The target is a type II toxin-antitoxin system death-on-curing family toxin from Alphaproteobacteria.

Target sequence: MGKRHYRVTWPDALRGHEEALRDGAASGILNENSVRSALARPYHGYHRFIHEKAAALVHGVATNHGFADGNKRTSLYLVELLLQRSGYELVEDDMAVADTIVAVAAGDIDYEALAQWFRERVVRAEGV

Starting nanobody, numbered sequentially along the chain: QVQLVESGGGMVQPGGSLRLSCAASGFSFRYRDMSWVRRAPGKGPEWVSVITSKGGTTSYADSVEGRFTISRDNAKNTLYLQMNSLKPEDTALYYCARAWFDDGKLFYLYWGQGTQVTVSS

Structure prediction before any mutation:
Amino acid sequence: MGKRHYRVTWPDALRGHEEALRDGAASGILNENSVRSALARPYHGYHRFIHEKAAALVHGVATNHGFADGNKRTSLYLVELLLQRSGYELVEDDMAVADTIVAVAAGDIDYEALAQWFRERVVRAEGV
Amino acid sequence: QVQLVESGGGMVQPGGSLRLSCAASGFSFRYRDMSWVRRAPGKGPEWVSVITSKGGTTSYADSVEGRFTISRDNAKNTLYLQMNSLKPEDTALYYCARAWFDDGKLFYLYWGQGTQVTVSS
Repeated sequence: MGKRHYRVTWPDALRGHEEALRDGAASGILNENSVRSALARPYHGYHRFIHEKAAALVHGVATNHGFADGNKRTSLYLVELLLQRSGYELVEDDMAVADTIVAVAAGDIDYEALAQWFRERVVRAEGV
Repeated sequence: QVQLVESGGGMVQPGGSLRLSCAASGFSFRYRDMSWVRRAPGKGPEWVSVITSKGGTTSYADSVEGRFTISRDNAKNTLYLQMNSLKPEDTALYYCARAWFDDGKLFYLYWGQGTQVTVSS
């Protein structure tokens, strides 16, 4: 079984945005280029390990304000997709995950701290 | 491919009981907070209950508290709703949803297709 990391796509981001807003939140794309840049960030040469890609993705999407609403929820959707399709699992309860993503969006956690946070909580999924 | 598949709905007389199930796949169910939401005919979605990932905390809408019990079996990736003392106003399409708390507000990331509960004489 390969160890290749899944590459998150623009359609994935649109799907995540729509899913994150099904409860009536405002929809819309304020800056498509900002979202596309955030999606590309994990796949630059700086992010070799899965925990680094996860951090780059979440930090980029949660802070870029490319969607009118739901950037935090979209970042969660996308990182779960990245991890799961790459054969990994995030072993942390939702309350702690939510607190961390809020802190990232507020600027209280930078990329380096977020990468370490994922390193401690991302494991290979069973049956991969 | 996240899937939430509800079952256990049906027709029941007032005062009766039903047990709803929701089979989850495609995500790490055991680490995720889960909720039941219902939609009565002609109305928007109404929150029913939420349970934390470990099952240690549950909460209910006032209209169902004392009558409904949310539970989960993380080994089976299954969420449950035991519905007792059913009333005609409980008639609705019941959805299983992945819950997400943001700034103390509850949102839903994934929804199932729903299972119909009809309470009538």

All structures and binding outcomes here are computed rather than measured.

## Round 1

With the starting nanobody as the template, is R32→Y in CDR1 worth adopting?

Result: No, predicted binding declines. R32 forms salt bridges with target E80 and D94 and a hydrogen bond to the backbone of target E92. The tyrosine variant cannot be placed reliably, plausibly because this acidic patch needs the positive charge.

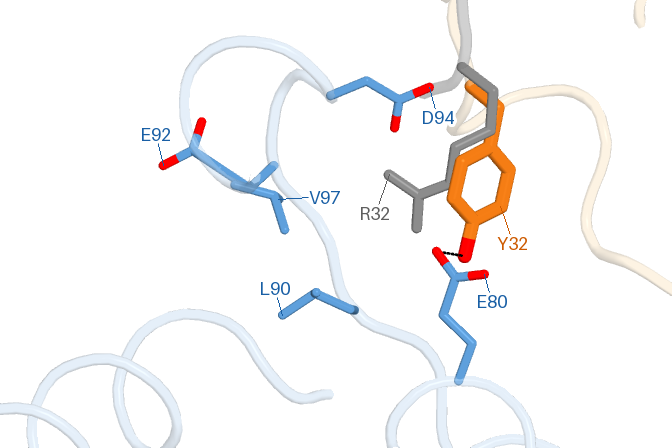
R32→Y is shown with the old side chain gray, the new one orange, and target residues including E80, E92 and D94 blue. These views use one predicted model apiece and draw its polar contacts as dashes; the text counts only contacts that most of the models share.

## Round 2

Does R30→H/R98→K improve, impair or maintain binding?

Result: It is predicted to impair it. In the template, R30 in CDR1 pairs with target E89, and R98 in CDR3 with target E80 and D94. Histidine is mostly neutral, and lysine spans two carboxylates less readily than arginine, so either mutation could be responsible.

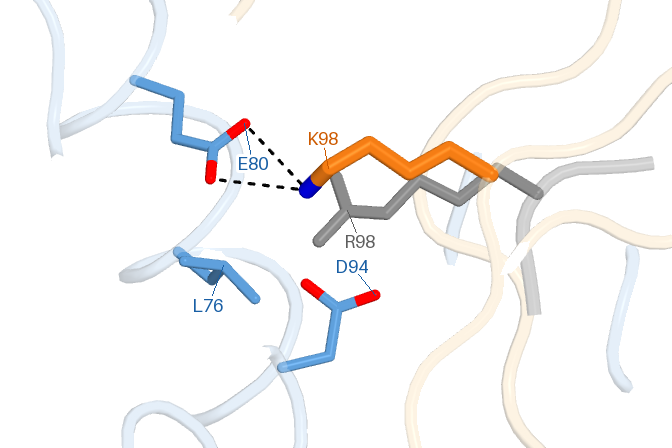
R98→K is shown beside target L76, E80 and D94.

## Round 3

Would the F27→L/S53→M variant outcompete the template?

Result: No, it is expected to lose. F27 in CDR1 only grazes target Q84, while S53 in CDR2 hydrogen-bonds to target D93. Methionine lacks the hydroxyl for that bond, a possible cause, though the two mutations are not tested separately.

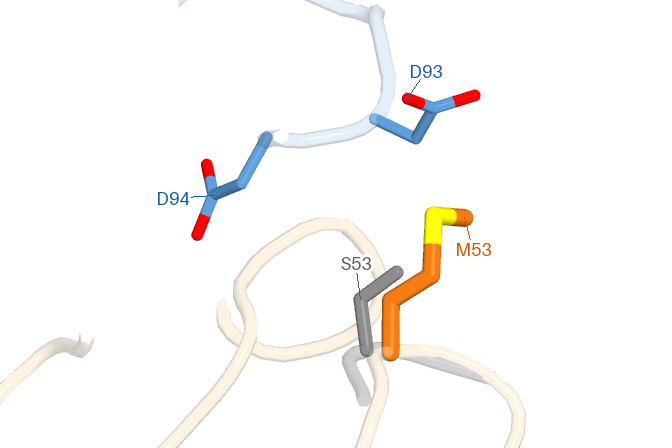
S53→M is shown near target D93 and D94.

## Round 4

Is S28→K/D33→R, both in CDR1, at least as good as the template?

Result: No, its predicted binding falls short. S28 brushes target E89, and D33 hydrogen-bonds through its backbone to target D94 despite their like charges. Positive residues might seem suited to these acids, but no dependable complex emerges, and the old contacts do not explain why.

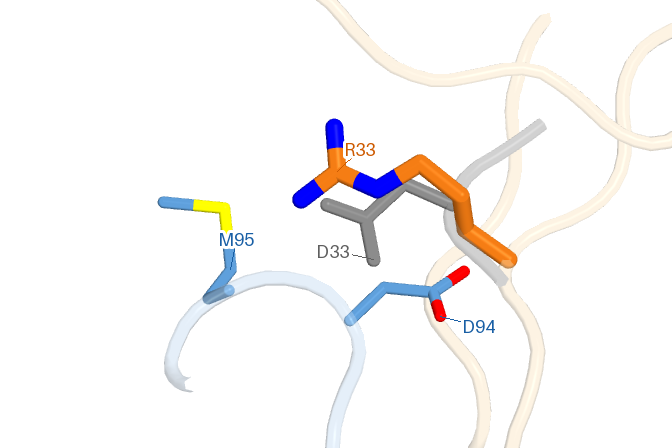
D33→R appears with target D94 and M95.

## Round 5

True or false: the CDR1 variant Y31→G and the template bind about equally.

Result: False; the variant is predicted to bind worse. Y31 lies against target V91 and E92 and shares a backbone-to-backbone hydrogen bond with target D94. Glycine removes the packing ring and may loosen the backbone that makes this bond.

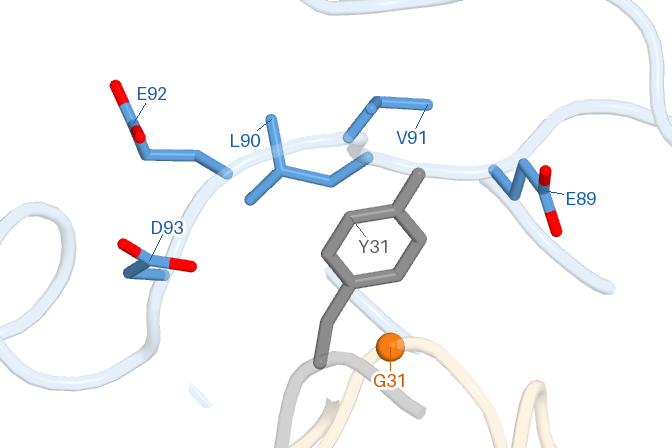
Y31→G is shown along target residues E89 to D93.

## Round 6

If the template acquires Y31→N/R32→N, which way does binding move?

Result: Downward, by prediction. Short, neutral asparagines are unlikely to reproduce either the ring's packing against target V91 and E92 or the arginine's salt bridges to target E80 and D94. Both CDR1 mutations may contribute.

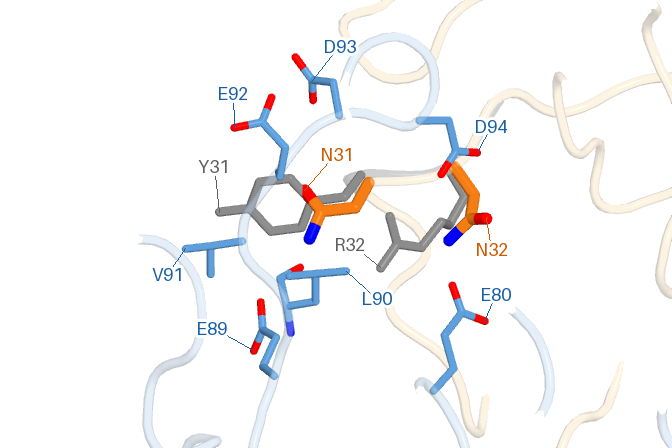
Y31→N/R32→N is overlaid on the template's pose, near target E80, V91, E92 and D94.

## Round 7

Would R32→F/D102→Q be worth keeping?

Result: No, modelled binding declines. Both mutations remove a paired charge: R32 bridges to target E80 and D94, and D102 in CDR3 to target K72. The outcome fits the aromatic swap in round 1, but leaves the effect of glutamine unknown.

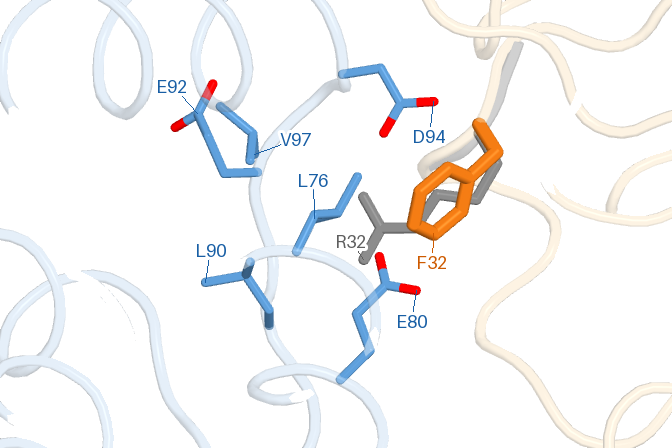
R32→F is overlaid on the template's pose, near target E80, E92 and D94.

## Round 8

What is the likely effect of Y31→P on binding?

Result: It is predicted to impair it. Proline cannot cover target V91 and E92 as tyrosine does. It also restricts the backbone, which could disturb the main-chain hydrogen bond with target D94.

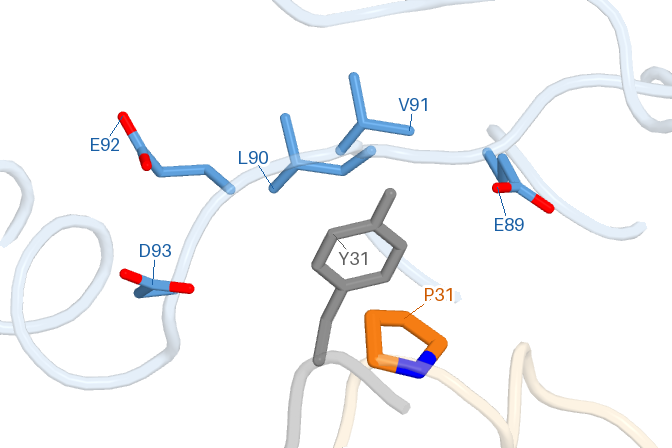
Y31→P appears beside target residues E89 to D93.

## Round 9

Would the Y31→M variant beat the template to the target?

Result: No, it is predicted to lose, and its placement is uncertain. Methionine keeps hydrophobic bulk and an ordinary backbone, which suggests that the surface at target V91 and E92 prefers tyrosine's flat, rigid ring.

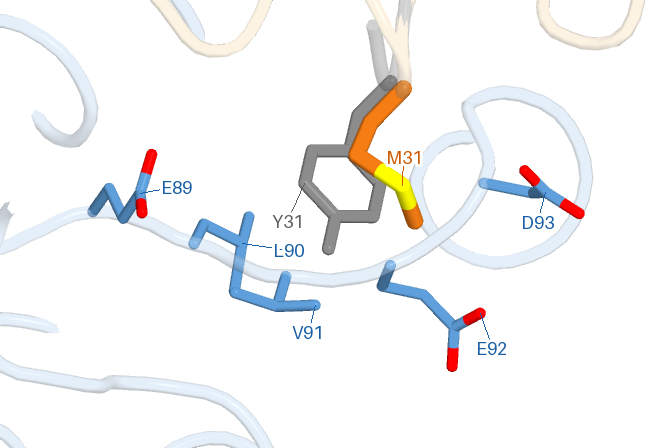
Y31→M is drawn with target residues E89 to D93.

## Round 10

Does D33→E/L106→V clear the bar set by the template?

Result: No, computed binding falls short. Glutamate keeps a negative charge near target D94, while valine shortens a CDR3 residue that only skims target D23. Repulsion from the longer acid is possible, but neither mutation can be singled out.

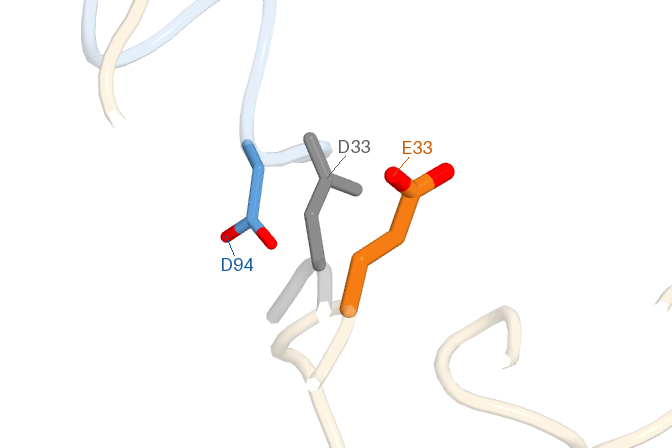
D33→E is shown next to target D94.

## Round 11

True or false: the R30→K variant and the template bind about equally.

Result: True, by prediction. The salt bridge from R30 to target E89 disappears and lysine finds no lasting contact, so that CDR1 pairing seems dispensable. The starting nanobody remains the template.

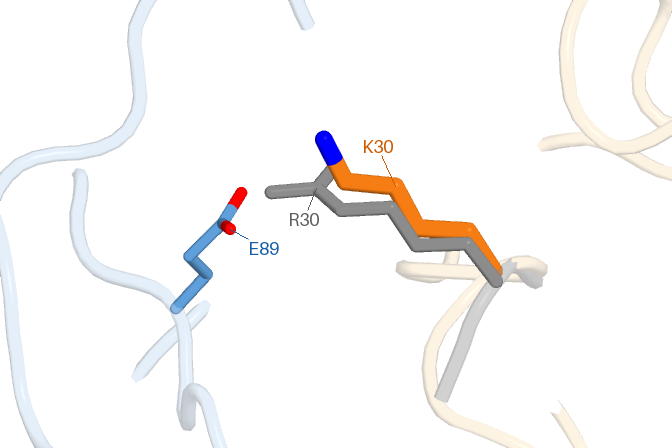
R30→K is shown with target E89.

## Round 12

If the template acquires G26→I in CDR1, which way does binding move?

Result: Sharply upward, by prediction, and this variant becomes the template. G26 grazes target Q84, yet isoleucine has no steady contact of its own. Elsewhere, binder F27 gains packing against target E89 and binder Y31 against target D93, while binder Y110 loses its packing with target Y77. Replacing flexible glycine with a branched residue may settle the loop into a better-fitting shape.

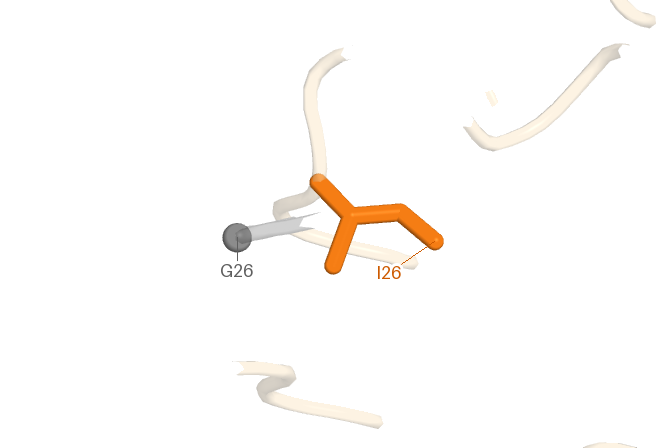
G26→I is shown with the old binder laid onto the new pose and no target residue close enough to draw.

## Round 13

Is Y31→K worth adding to the new template?

Result: No, predicted binding declines steeply. Y31 now rests against target V91, E92 and D93. Although two of these are acidic, the lysine variant has no reliable placement, suggesting that ring packing matters more here than opposite charge.

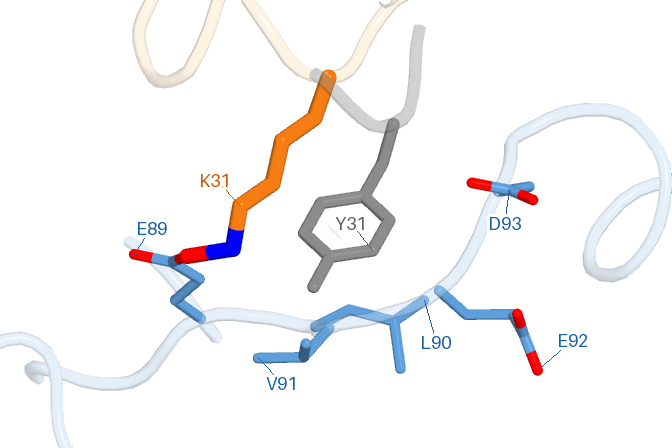
Y31→K is shown against target residues E89 to D93.

## Round 14

Does D33→Y/Y108→F improve, impair or maintain binding?

Result: It is predicted to improve it, and both mutations join the template. Y33 keeps the backbone bond to target D94, sheds the like charge, hydrogen-bonds to target D93 and packs along target D93 to M95. In CDR3, Y108 only brushes target D23, whereas F108 bonds through its backbone to target R73.

Binder R39, P45 and F101 also gain contacts with target R22, D23 and M95, respectively, while binder K54 loses its salt bridge to target D93. Trading repulsion for packing plausibly helps, but the gain belongs to the pair.

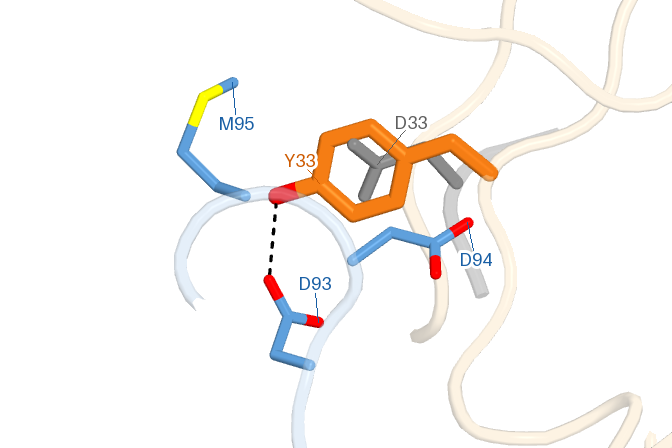
D33→Y is shown with target D93, D94 and M95.

## Round 15

Would the S28→L/Y31→G variant outcompete this template?

Result: No, it is expected to lose by a wide margin. S28 has only marginal contact with target E89 and L90, while glycine removes the ring covering target V91 to D93. Round 5 makes Y31→G a likely cause, though leucine may contribute.

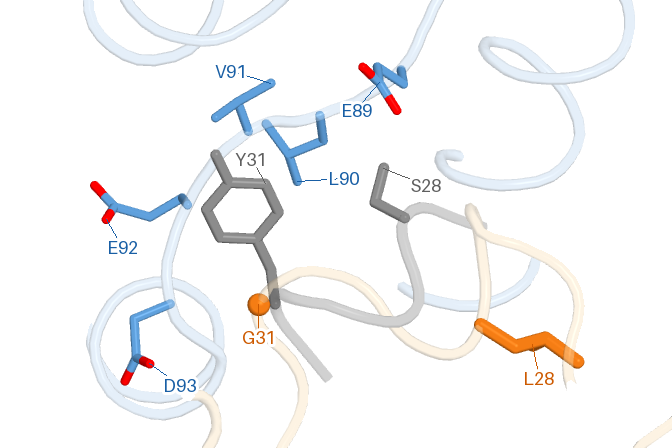
S28→L/Y31→G appears along target residues E89 to D93.

## Round 16

Does Y31→K/F101→L at least match the template?

Result: No, its predicted binding falls far short. Two rings are removed, that of Y31 against target V91 to D93 and that of CDR3's F101 against target M95. Y31→K alone does comparable harm in round 13, so little can be concluded about leucine.

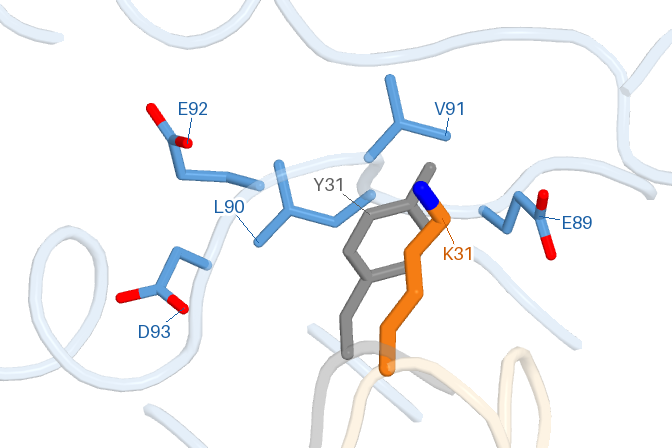
Y31→K is drawn beside target residues E89 to D93.

## Round 17

True or false: the G55→E/W100→F variant and the template bind about equally.

Result: False; the variant is predicted to bind better, and both mutations are kept. Position 55 in CDR2 has no steady target contact before or after. In CDR3, the smaller F100 retains tryptophan's packing against target R73, L76 and A98 but gives up target K72 and I101.

The backbones of binder S25 and F27 gain hydrogen bonds to target Q84, and F27 leaves target E80, L83 and L90 while gaining target A125. A smaller ring may let the binder reseat, though E55 could also matter.

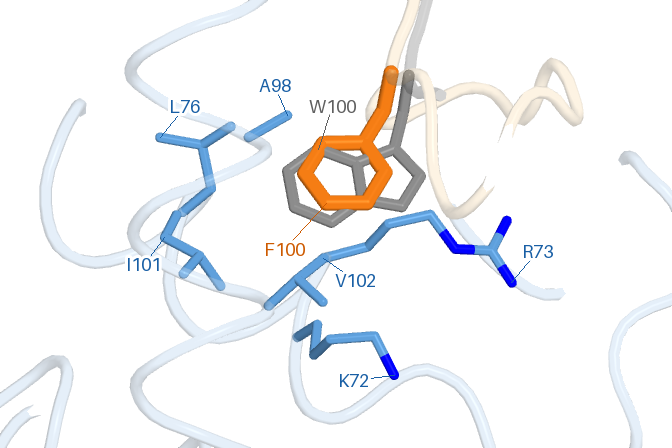
W100→F is shown among target K72, R73, L76, A98, I101 and V102.

## What this target wants

The best design carries G26→I/D33→Y/G55→E/W100→F/Y108→F. It is predicted to bind far better than the start, with a confidently modelled interface.

Final sequence: QVQLVESGGGMVQPGGSLRLSCAASIFSFRYRYMSWVRRAPGKGPEWVSVITSKEGTTSYADSVEGRFTISRDNAKNTLYLQMNSLKPEDTALYYCARAFFDDGKLFFLYWGQGTQVTVSS

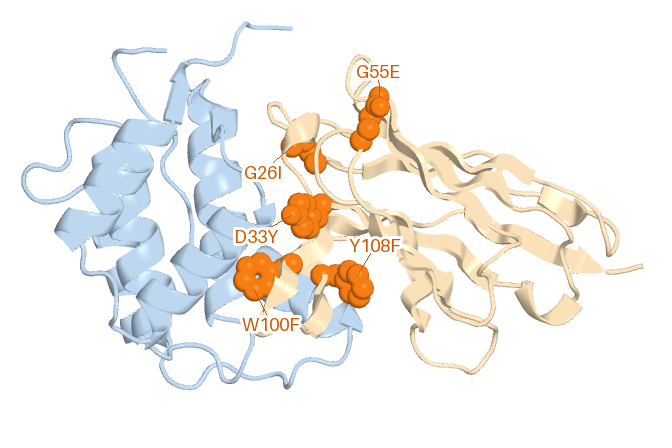
The final complex is shown with the target pale blue, the binder pale orange and side chains that differ from the start as orange spheres.

The predictions favor a CDR1 fitted along target V91 to M95. Single mutations support tyrosine at binder position 31 for packing, arginine at 32 for pairing with target D94, and isoleucine over glycine at 26, perhaps for loop shape.

Evidence from paired mutations is less direct. It favors tyrosine over a charged residue at binder position 33, serine at 53 facing target D93, and phenylalanine at 100 and 108 beside target R73. It is also consistent with keeping binder R98 paired with target E80 and D94, and binder D102 with target K72. Binder F107, L109, Y110 and W111 lie against the target's helices but are untested.

The predictions argue against replacing binder Y31 with a nonaromatic residue, removing the charge of binder R32, or adding positive residues merely because the nearby target surface is acidic.